Designing a nanobody against a glutaredoxin domain

A phenylalanine stands out from a helix of our target, a glutaredoxin domain-containing protein, and all three binding loops of the starting nanobody gather around its ring. Every structure and outcome here is a computational prediction, and nothing comes from an assay.

The target sequence: MAKVIMYTTVTCPFCKMQKDYLNSKNIQFSEILVDENPDEAQKMIEISGQMGVPFTIITKDNGLQENILGFDKARIDAALGLANSE

The starting nanobody: QVQLVESGGGMVQPGGSLRLSCAASGFTFSDYYMSWVRRAPGKGPEWVSVIDDDGDLTSYADSVEGRFTISRDNAKNTLYLQMNSLKPEDTALYYCARHEDKSLLERAYWGQGTQVTVSS

This is the structural model for those sequences.
């Protein structure tokens, strides 16, 4: 089972959209709010090289990580193995 | 030239309803995620709702979830916001916004806004 960590802010529309999407697919995730947490914001910048949210780290069962900036539904689906009947 | 024109605002009593419209032109409306954003007097912008390009995915700020419904009609190049159970704190200038990407650092193109006033 993949591990999903998401850096977000309270006011971020695509953060909310991504959370709603993952919840609709019953995907569990951890959320790190960076709005009022400068240390967490700095950690995100050090990992990602950028300041945009949502920033998502997906660690697959084989230990490989996928780092995704923004609500990139296609990359999220692929990284989580969401076979889509469309 | 990109244009977003909001309409449907007005004065309404608490508990009332309004439906906002946003007419889009000058771009391929169906390619873009769209949002409603509001600005209350003396405050900065507050995101209200977002909808994906074909209308399948929607999300709402906690303050409006369950009361507001975002929708779109891509054949008419129009975005909508149905606002029910309105409260005085919903008083604001409401803007339609077009998103360029799906992150907080994204730039959005904004309309001129339509005023919603909720008071007795």
């Amino acid at each position: 089972m993949a591990k999903v960590i998401m850096y977000t802010t309270v006011t971020c529309p695509f953060c909310k959209m991504q959370k709603d999407y993952l919840n609709s697919k019953n995907i569990q995730f951890s959320e790190i709010l960076v709005d009022e947490n400068p240390d967490e914001a700095q950690k995100m910048i050090e990992i990602s090289g950028q300041m945009g949210v949502p920033f998502t780290i997906i660690t697959k069962d084989n230990g490989l990580q996928e780092n995704i900036l923004g609500f990139d539904k296609a990359r999220i689906d692929a990284a989580l193995g969401l076979a889509n009947s469309e | 030239q990109v244009q977003l024109v909001e309409s449907g605002g007005g004065m309404v009593q608490p508990g009332g309803s309004l439906r906002l419209s946003c007419a889009a032109s000058g771009f391929t409306f169906s390619d873009y995620y769209m949002s409603w954003v509001r600005r209350a007097p003396g405050k900065g912008p507050e995101w209200v709702s977002v909808i994906d390009d074909d209308g399948d995915l929607t999300s709402y700020a906690d303050s409006v979830e369950g009361r507001f419904t975002i929708s779109r009609d891509n054949a008419k190049n129009t975005l909508y916001l149905q606002m029910n159970s309105l409260k005085p704190e919903d008083t604001a200038l409401y803007y339609c916004a077009r998103h360029e990407d799906k992150s907080l650092l994204e730039r959005a193109y904004w309309g001129q806004g339509t005023q919603v006033t909720v008071s007795s």

That ring is the target's Phe14. Numbering runs sequentially along each chain, not by an antibody scheme. Changes are always in the binder, and the residues they touch belong to the target. Each variant is built on and compared with the baseline, the best design so far.

Q: The binder's Tyr33, in CDR1, rests against Phe14, Met17 and Phe71. Its Lys102, in CDR3, touches both rings and shares a backbone hydrogen bond with Phe71. Would Y33L+K102W be expected to raise or lower binding?

A: Lower it, most likely, and by a lot. No reliable pose emerges, so there are no contacts to tell us which change is responsible.

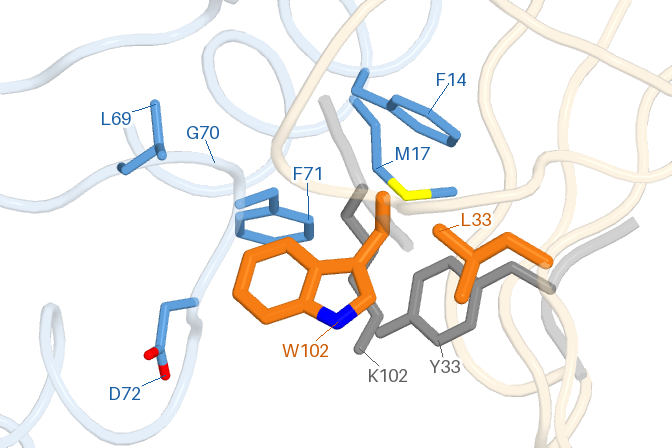
Y33L+K102W beside the target's Phe14, Met17 and Phe71, with old side chains gray, new ones orange and target residues blue. These views use one predicted model apiece and draw its polar contacts as dashes; the text follows the consensus of the predictions, so the two can differ.

Q: Next to Lys102 and its contacts with Phe14 and Phe71, the binder's Ser103 lies against Leu69, on a target strand. Is the K102R+S103T variant predicted to bind less well than the baseline?

A: No, it is predicted to bind better, and becomes the baseline. Arg102 keeps Phe14 and the backbone bond, Thr103 only grazes Leu69 and Gly70, and the binder's Leu104 loses its packing and backbone bond with Val53. These thinner contacts do not explain the gain.

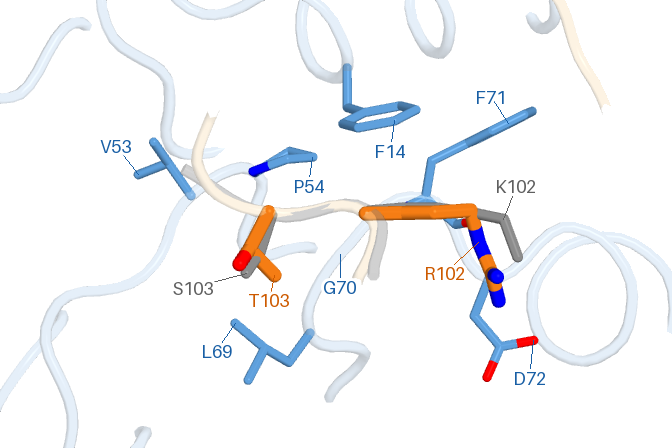
K102R+S103T near the target's Phe14, Leu69, Gly70 and Phe71.

Q: In CDR2, Leu57 nestles against Tyr21, Phe71 and Lys73, while CDR3's Arg102 leans on Phe14. Is the interaction likely to be reinforced by L57E+R102K?

A: No, it is predicted to be severely undermined, with no dependable pose. A carboxylate may be costly to bury beside two aromatic rings, though that change is not tested alone.

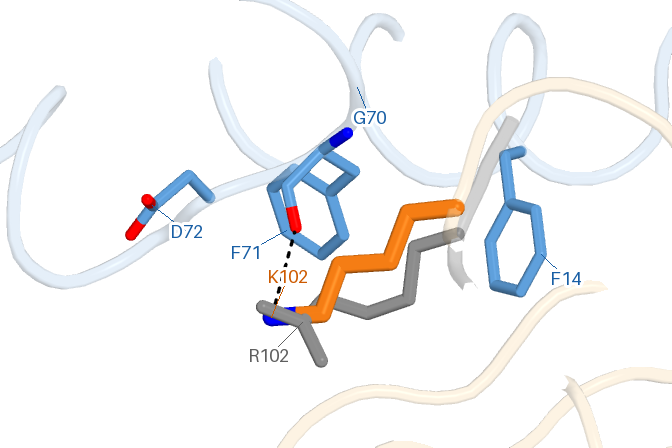
R102K with the target's Phe14, Gly70 and Phe71.

Q: In CDR3, Asp101 just brushes Phe14, Leu104 just brushes Val53, and Glu106 has no lasting partner. Does the D101G+L104H+E106D variant hold on more tightly?

A: Seemingly yes, as modelled, and all three changes carry forward. His104 fits against Cys12, Gly52 and Val53, bonding to the Val53 backbone through both its backbone and its side chain. The binder's Thr103 gains Gly52 and Val53, and its Leu105 gains Met51. Gly101 and Asp106 add no contacts, so histidine anchoring the loop is a plausible, unproven explanation.

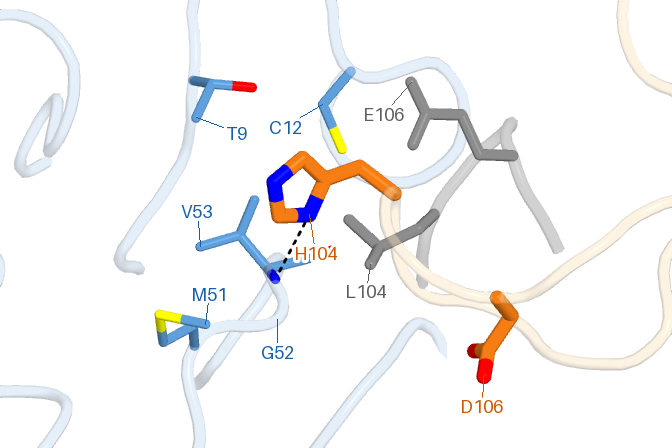
L104H+E106D near the target's Cys12, Met51, Gly52 and Val53.

Q: Arg102 now touches Phe14, Gly70 and Phe71, with a second hydrogen bond to the Phe71 backbone. Thr103 meets Gly52, Val53 and Leu69, and Leu105 covers Met51 and Gly52. Should we expect R102K+T103S+L105S to raise or lower binding?

A: Lower it, most likely. Lys102 lacks Gly70 and the second bond, Ser103 makes only glancing contacts, and Ser105 makes no steady one. The binder's His104 also loses Gly52 and its side-chain bond. Smaller side chains may leave the whole loop less well seated.

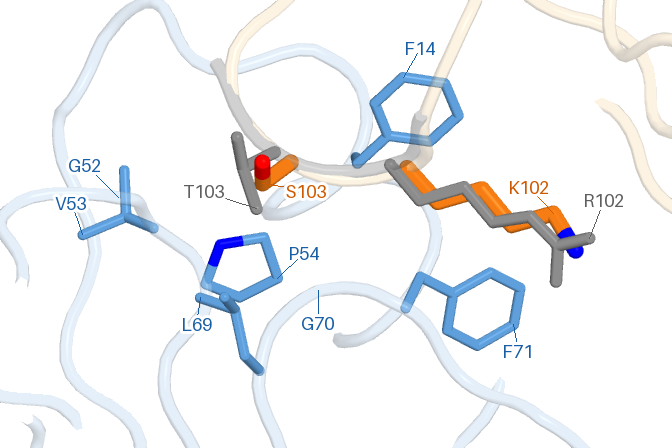
R102K+T103S among the target's Phe14, Val53, Leu69 and Phe71.

Q: The binder's Val50, in CDR2, sits on Phe14 and Met17, and its Arg102 spans Phe14, Gly70 and Phe71. Does the V50A+R102L variant bind less well?

A: Yes, far less well, by prediction. Ala50 hardly reaches its two partners, while Leu102 keeps the packing and backbone bond but has no side-chain donor. A gap over the helix and a missing hydrogen bond could both contribute.

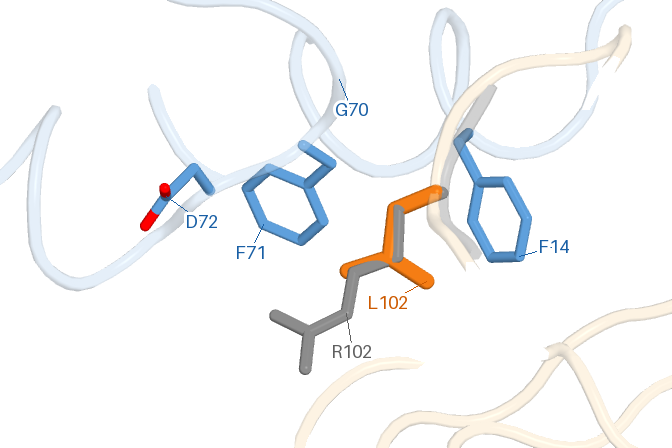
R102L beside the target's Phe14, Gly70 and Phe71.

Q: Ser59, in CDR2, touches Lys16 and Met17 and hydrogen-bonds to Asp20. In CDR3, His99 meets Phe14, and Leu105 meets Met51 and Gly52. Is S59A+H99P+L105I likely to reinforce the interaction?

A: Yes, reinforcement is predicted, giving a new baseline. Ala59 keeps its packing without the Asp20 bond, Pro99 stays on Phe14, and Ile105 retains only Gly52. Meanwhile the binder's Val50 gains Pro13 and its Leu57 gains Met17. Perhaps CDR2 settles closer to the helix, or proline stiffens CDR3.

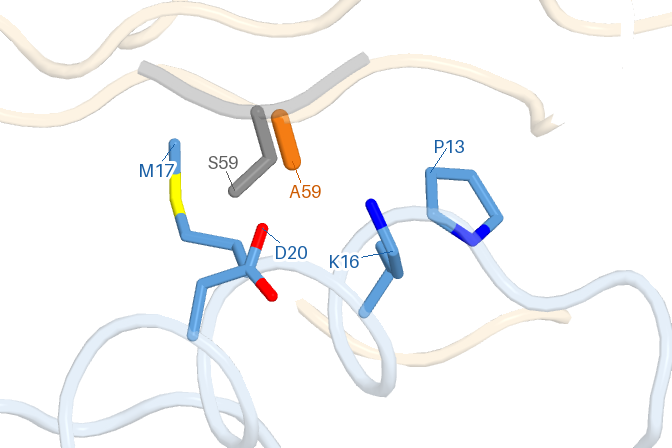
S59A facing the target's Lys16, Met17 and Asp20.

Q: Leu57 now lies among Met17, Tyr21, Phe71 and Lys73, and Arg102 still bonds twice to Phe71. Does the L57K+R102T variant grip the target more tightly?

A: Seemingly not; its computed grip loosens greatly. Thr102 reproduces arginine's contacts, but Lys57 keeps only Tyr21. Suspicion falls on position 57, where a positive charge probably suits neither the greasy patch nor the target's Lys73.

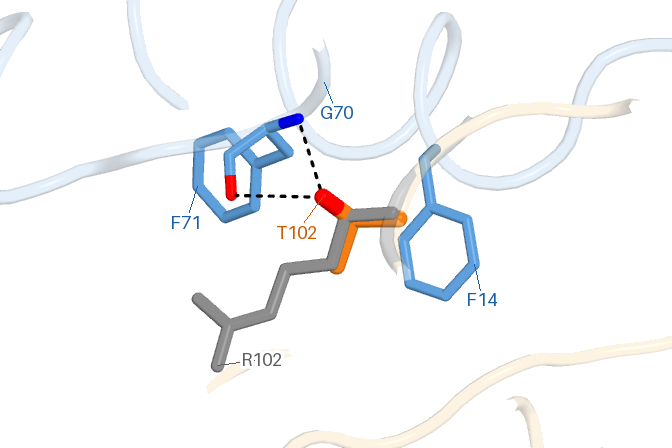
R102T against the target's Phe14, Gly70 and Phe71.

Q: Beside Leu57 in that patch, the binder's Thr58 skims Met17 and Asp20, while its Gly101 skims Phe14. Would L57F+T58V+G101S be expected to raise or lower binding?

A: Lower it sharply, most likely. The binder cannot be placed with confidence, so crowding by the new ring is only a guess.

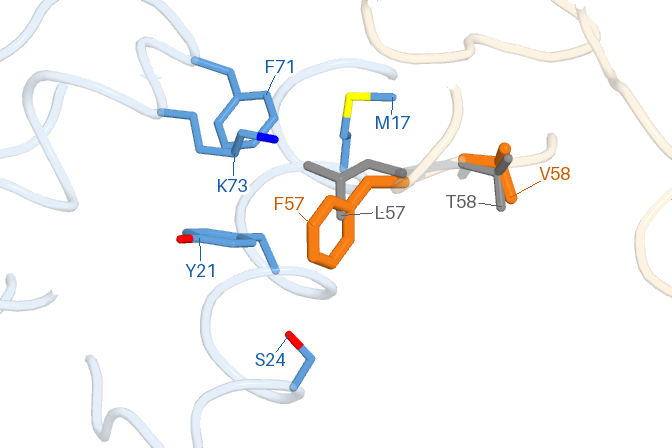
L57F+T58V near the target's Met17, Tyr21, Phe71 and Lys73.

Q: Early in CDR3, Pro99 presses on Phe14 and Gly101 lightly touches it. Is the P99L+G101H variant expected to bind less well?

A: Yes, much less well, and no trustworthy pose remains to inspect. Proline restricts a backbone and glycine permits unusual turns, so replacing both might reshape the loop.

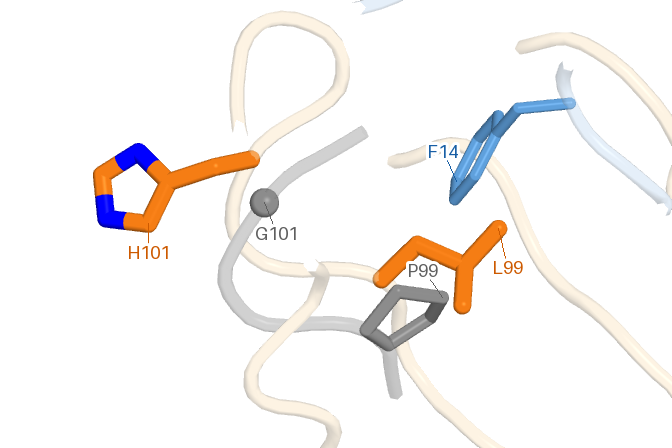
P99L+G101H around the target's Phe14.

Q: Arg102 and His104 bond through their side chains to the backbones of Phe71 and Val53 respectively, and Ile105 rests on Gly52. Is the interaction likely to be strengthened by R102L+H104F+I105K?

A: No, it is predicted to be much weaker. Leu102 and Phe104 keep only their backbone hydrogen bonds, and the new ring lies on Cys12 and Pro13. Lys105 keeps Gly52 and bonds to the target's Gln50, apparently too little to offset the two lost side-chain bonds.

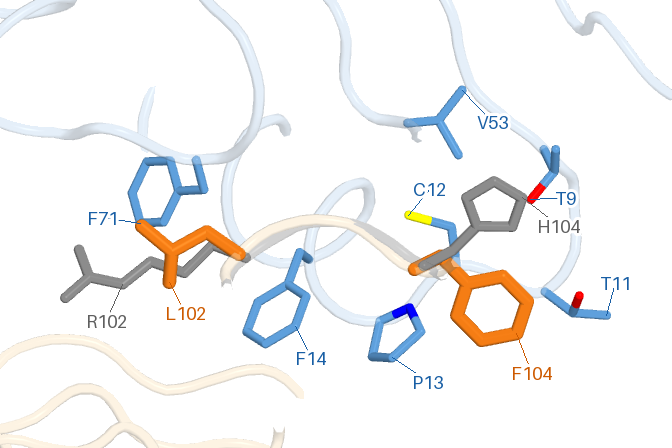
R102L+H104F with the target's Cys12, Pro13, Val53 and Phe71.

Q: Arg102 covers Phe14, Gly70 and Phe71, and His104 covers Cys12, Gly52 and Val53. Does R102K+H104L, which restores two starting residues, hold on more tightly?

A: Seemingly not; the modelled hold slackens. Lys102 gives up Gly70, and Leu104 trades Gly52 for Thr9. Both backbone bonds survive while both side-chain bonds disappear, again suggesting that the latter matter.

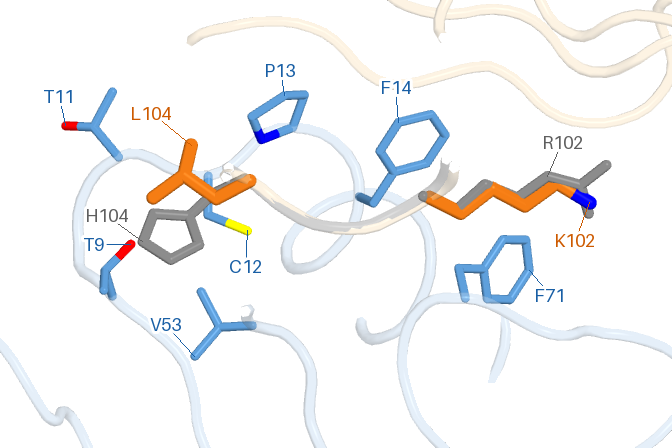
R102K+H104L near the target's Thr9, Cys12, Val53 and Phe71.

Q: Leu57 touches Met17, Tyr21, Phe71 and Lys73, and Arg102 also grips Phe71. Relative to the baseline, should L57Y+R102S raise or lower predicted binding?

A: Lower it, most likely, and steeply. Ser102 preserves arginine's contacts, while Tyr57 leaves Phe71 and Lys73 and bonds to Ser24. The binder's Tyr33 gains a bond to the Phe71 backbone, and its Asp52 and Asp53 form salt bridges with Lys73. These polar gains may not make up for leucine's fit or arginine's bulk.

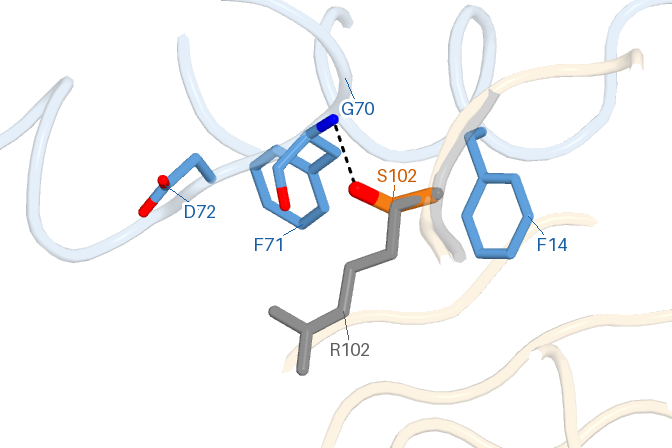
R102S next to the target's Phe14, Gly70 and Phe71.

Q: Arg102 lies along Phe14, Gly70 and Phe71, with the binder's Thr103 tucked against Gly52, Val53 and Leu69. Does the R102W+T103Y variant bind less well?

A: Yes, its predicted binding is far poorer, and no convincing pose appears. Two large rings may not fit where the loop runs so close to the target's backbone.

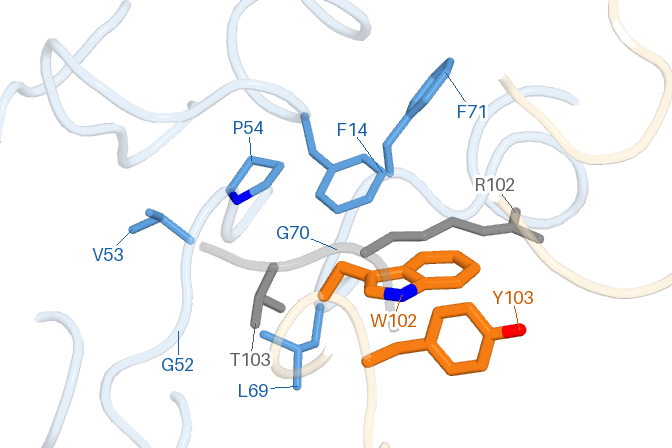
R102W+T103Y among the target's Phe14, Val53, Leu69 and Phe71.

Q: Leu57 occupies the patch by Tyr21 and Phe71, while the binder's Thr103 and His104 both hold Gly52 and Val53. Is L57E+T103D+H104G likely to reinforce the interaction?

A: No, it is expected to undermine it badly, and the binder's placement is uncertain. Two acids on largely nonpolar surfaces and the loss of the histidine ring could each be to blame.

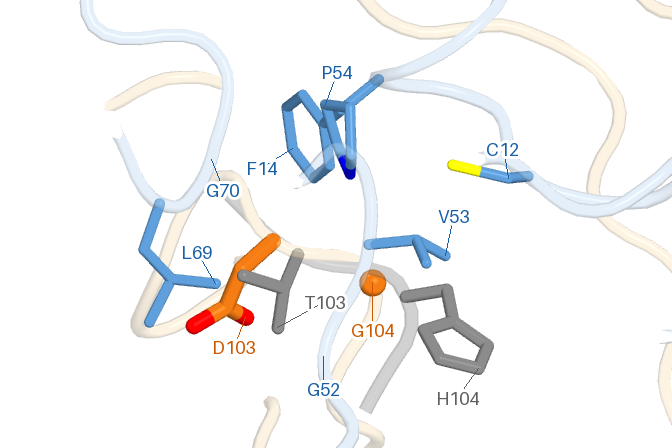
T103D+H104G near the target's Cys12, Gly52, Val53 and Leu69.

Q: Leu57 is bounded by Met17, Tyr21, Phe71 and Lys73, and Ile105 touches Gly52. Does the L57W+I105T variant hold the target more tightly?

A: Seemingly not; its predicted grip is far looser. Tryptophan may be too large for the patch, but without a credible pose we cannot check.

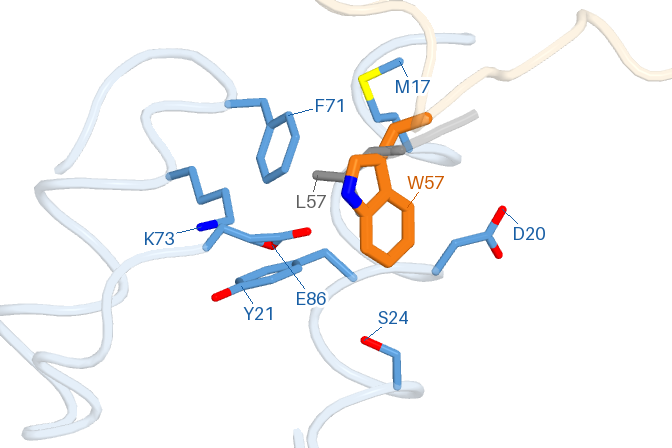
L57W beside the target's Met17, Tyr21, Phe71 and Lys73.

The best design overall therefore carries S59A+H99P+D101G+K102R+S103T+L104H+L105I+E106D. It is predicted to bind far better than the start, with moderate confidence in its modelled interface.

Its sequence: QVQLVESGGGMVQPGGSLRLSCAASGFTFSDYYMSWVRRAPGKGPEWVSVIDDDGDLTAYADSVEGRFTISRDNAKNTLYLQMNSLKPEDTALYYCARPEGRTHIDRAYWGQGTQVTVSS

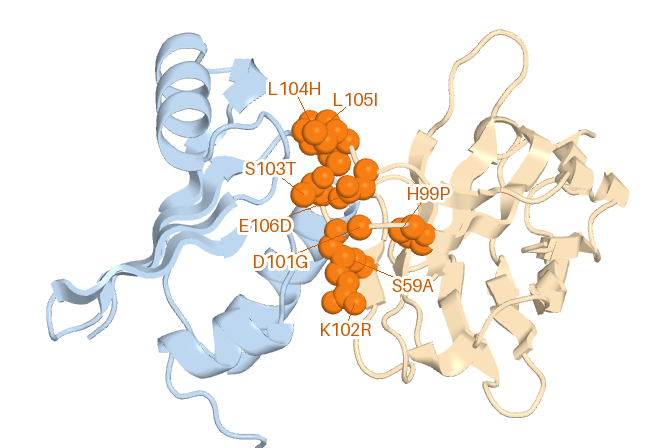
The final complex, with the target pale blue, the binder pale orange and side chains that differ from the start as orange spheres.

So what does this target want? Every variant combines changes, so each preference is an inference. On the target's Pro13, Phe14 and Met17, the predictions favor a largely nonpolar cover from the binder's Tyr33, Trp47, Val50, Ala59 and Pro99. The framework's Tyr60 and Glu65 hold Lys16 by a backbone hydrogen bond and a salt bridge, while a bond to Asp20 appears dispensable. At binder position 57 they favor leucine, as every variant with a charged or aromatic residue there fares far worse.

In CDR3, they favor Arg102 and His104, which combine packing with backbone and side-chain hydrogen bonds to the target's Phe71 and Val53, supported by a flexible Gly101, a compact Thr103 and an aliphatic residue at 105. They argue against shrinking the binder's Tyr33 or Val50, putting large rings at 102 and 103, or giving up snug packing for extra polar contacts.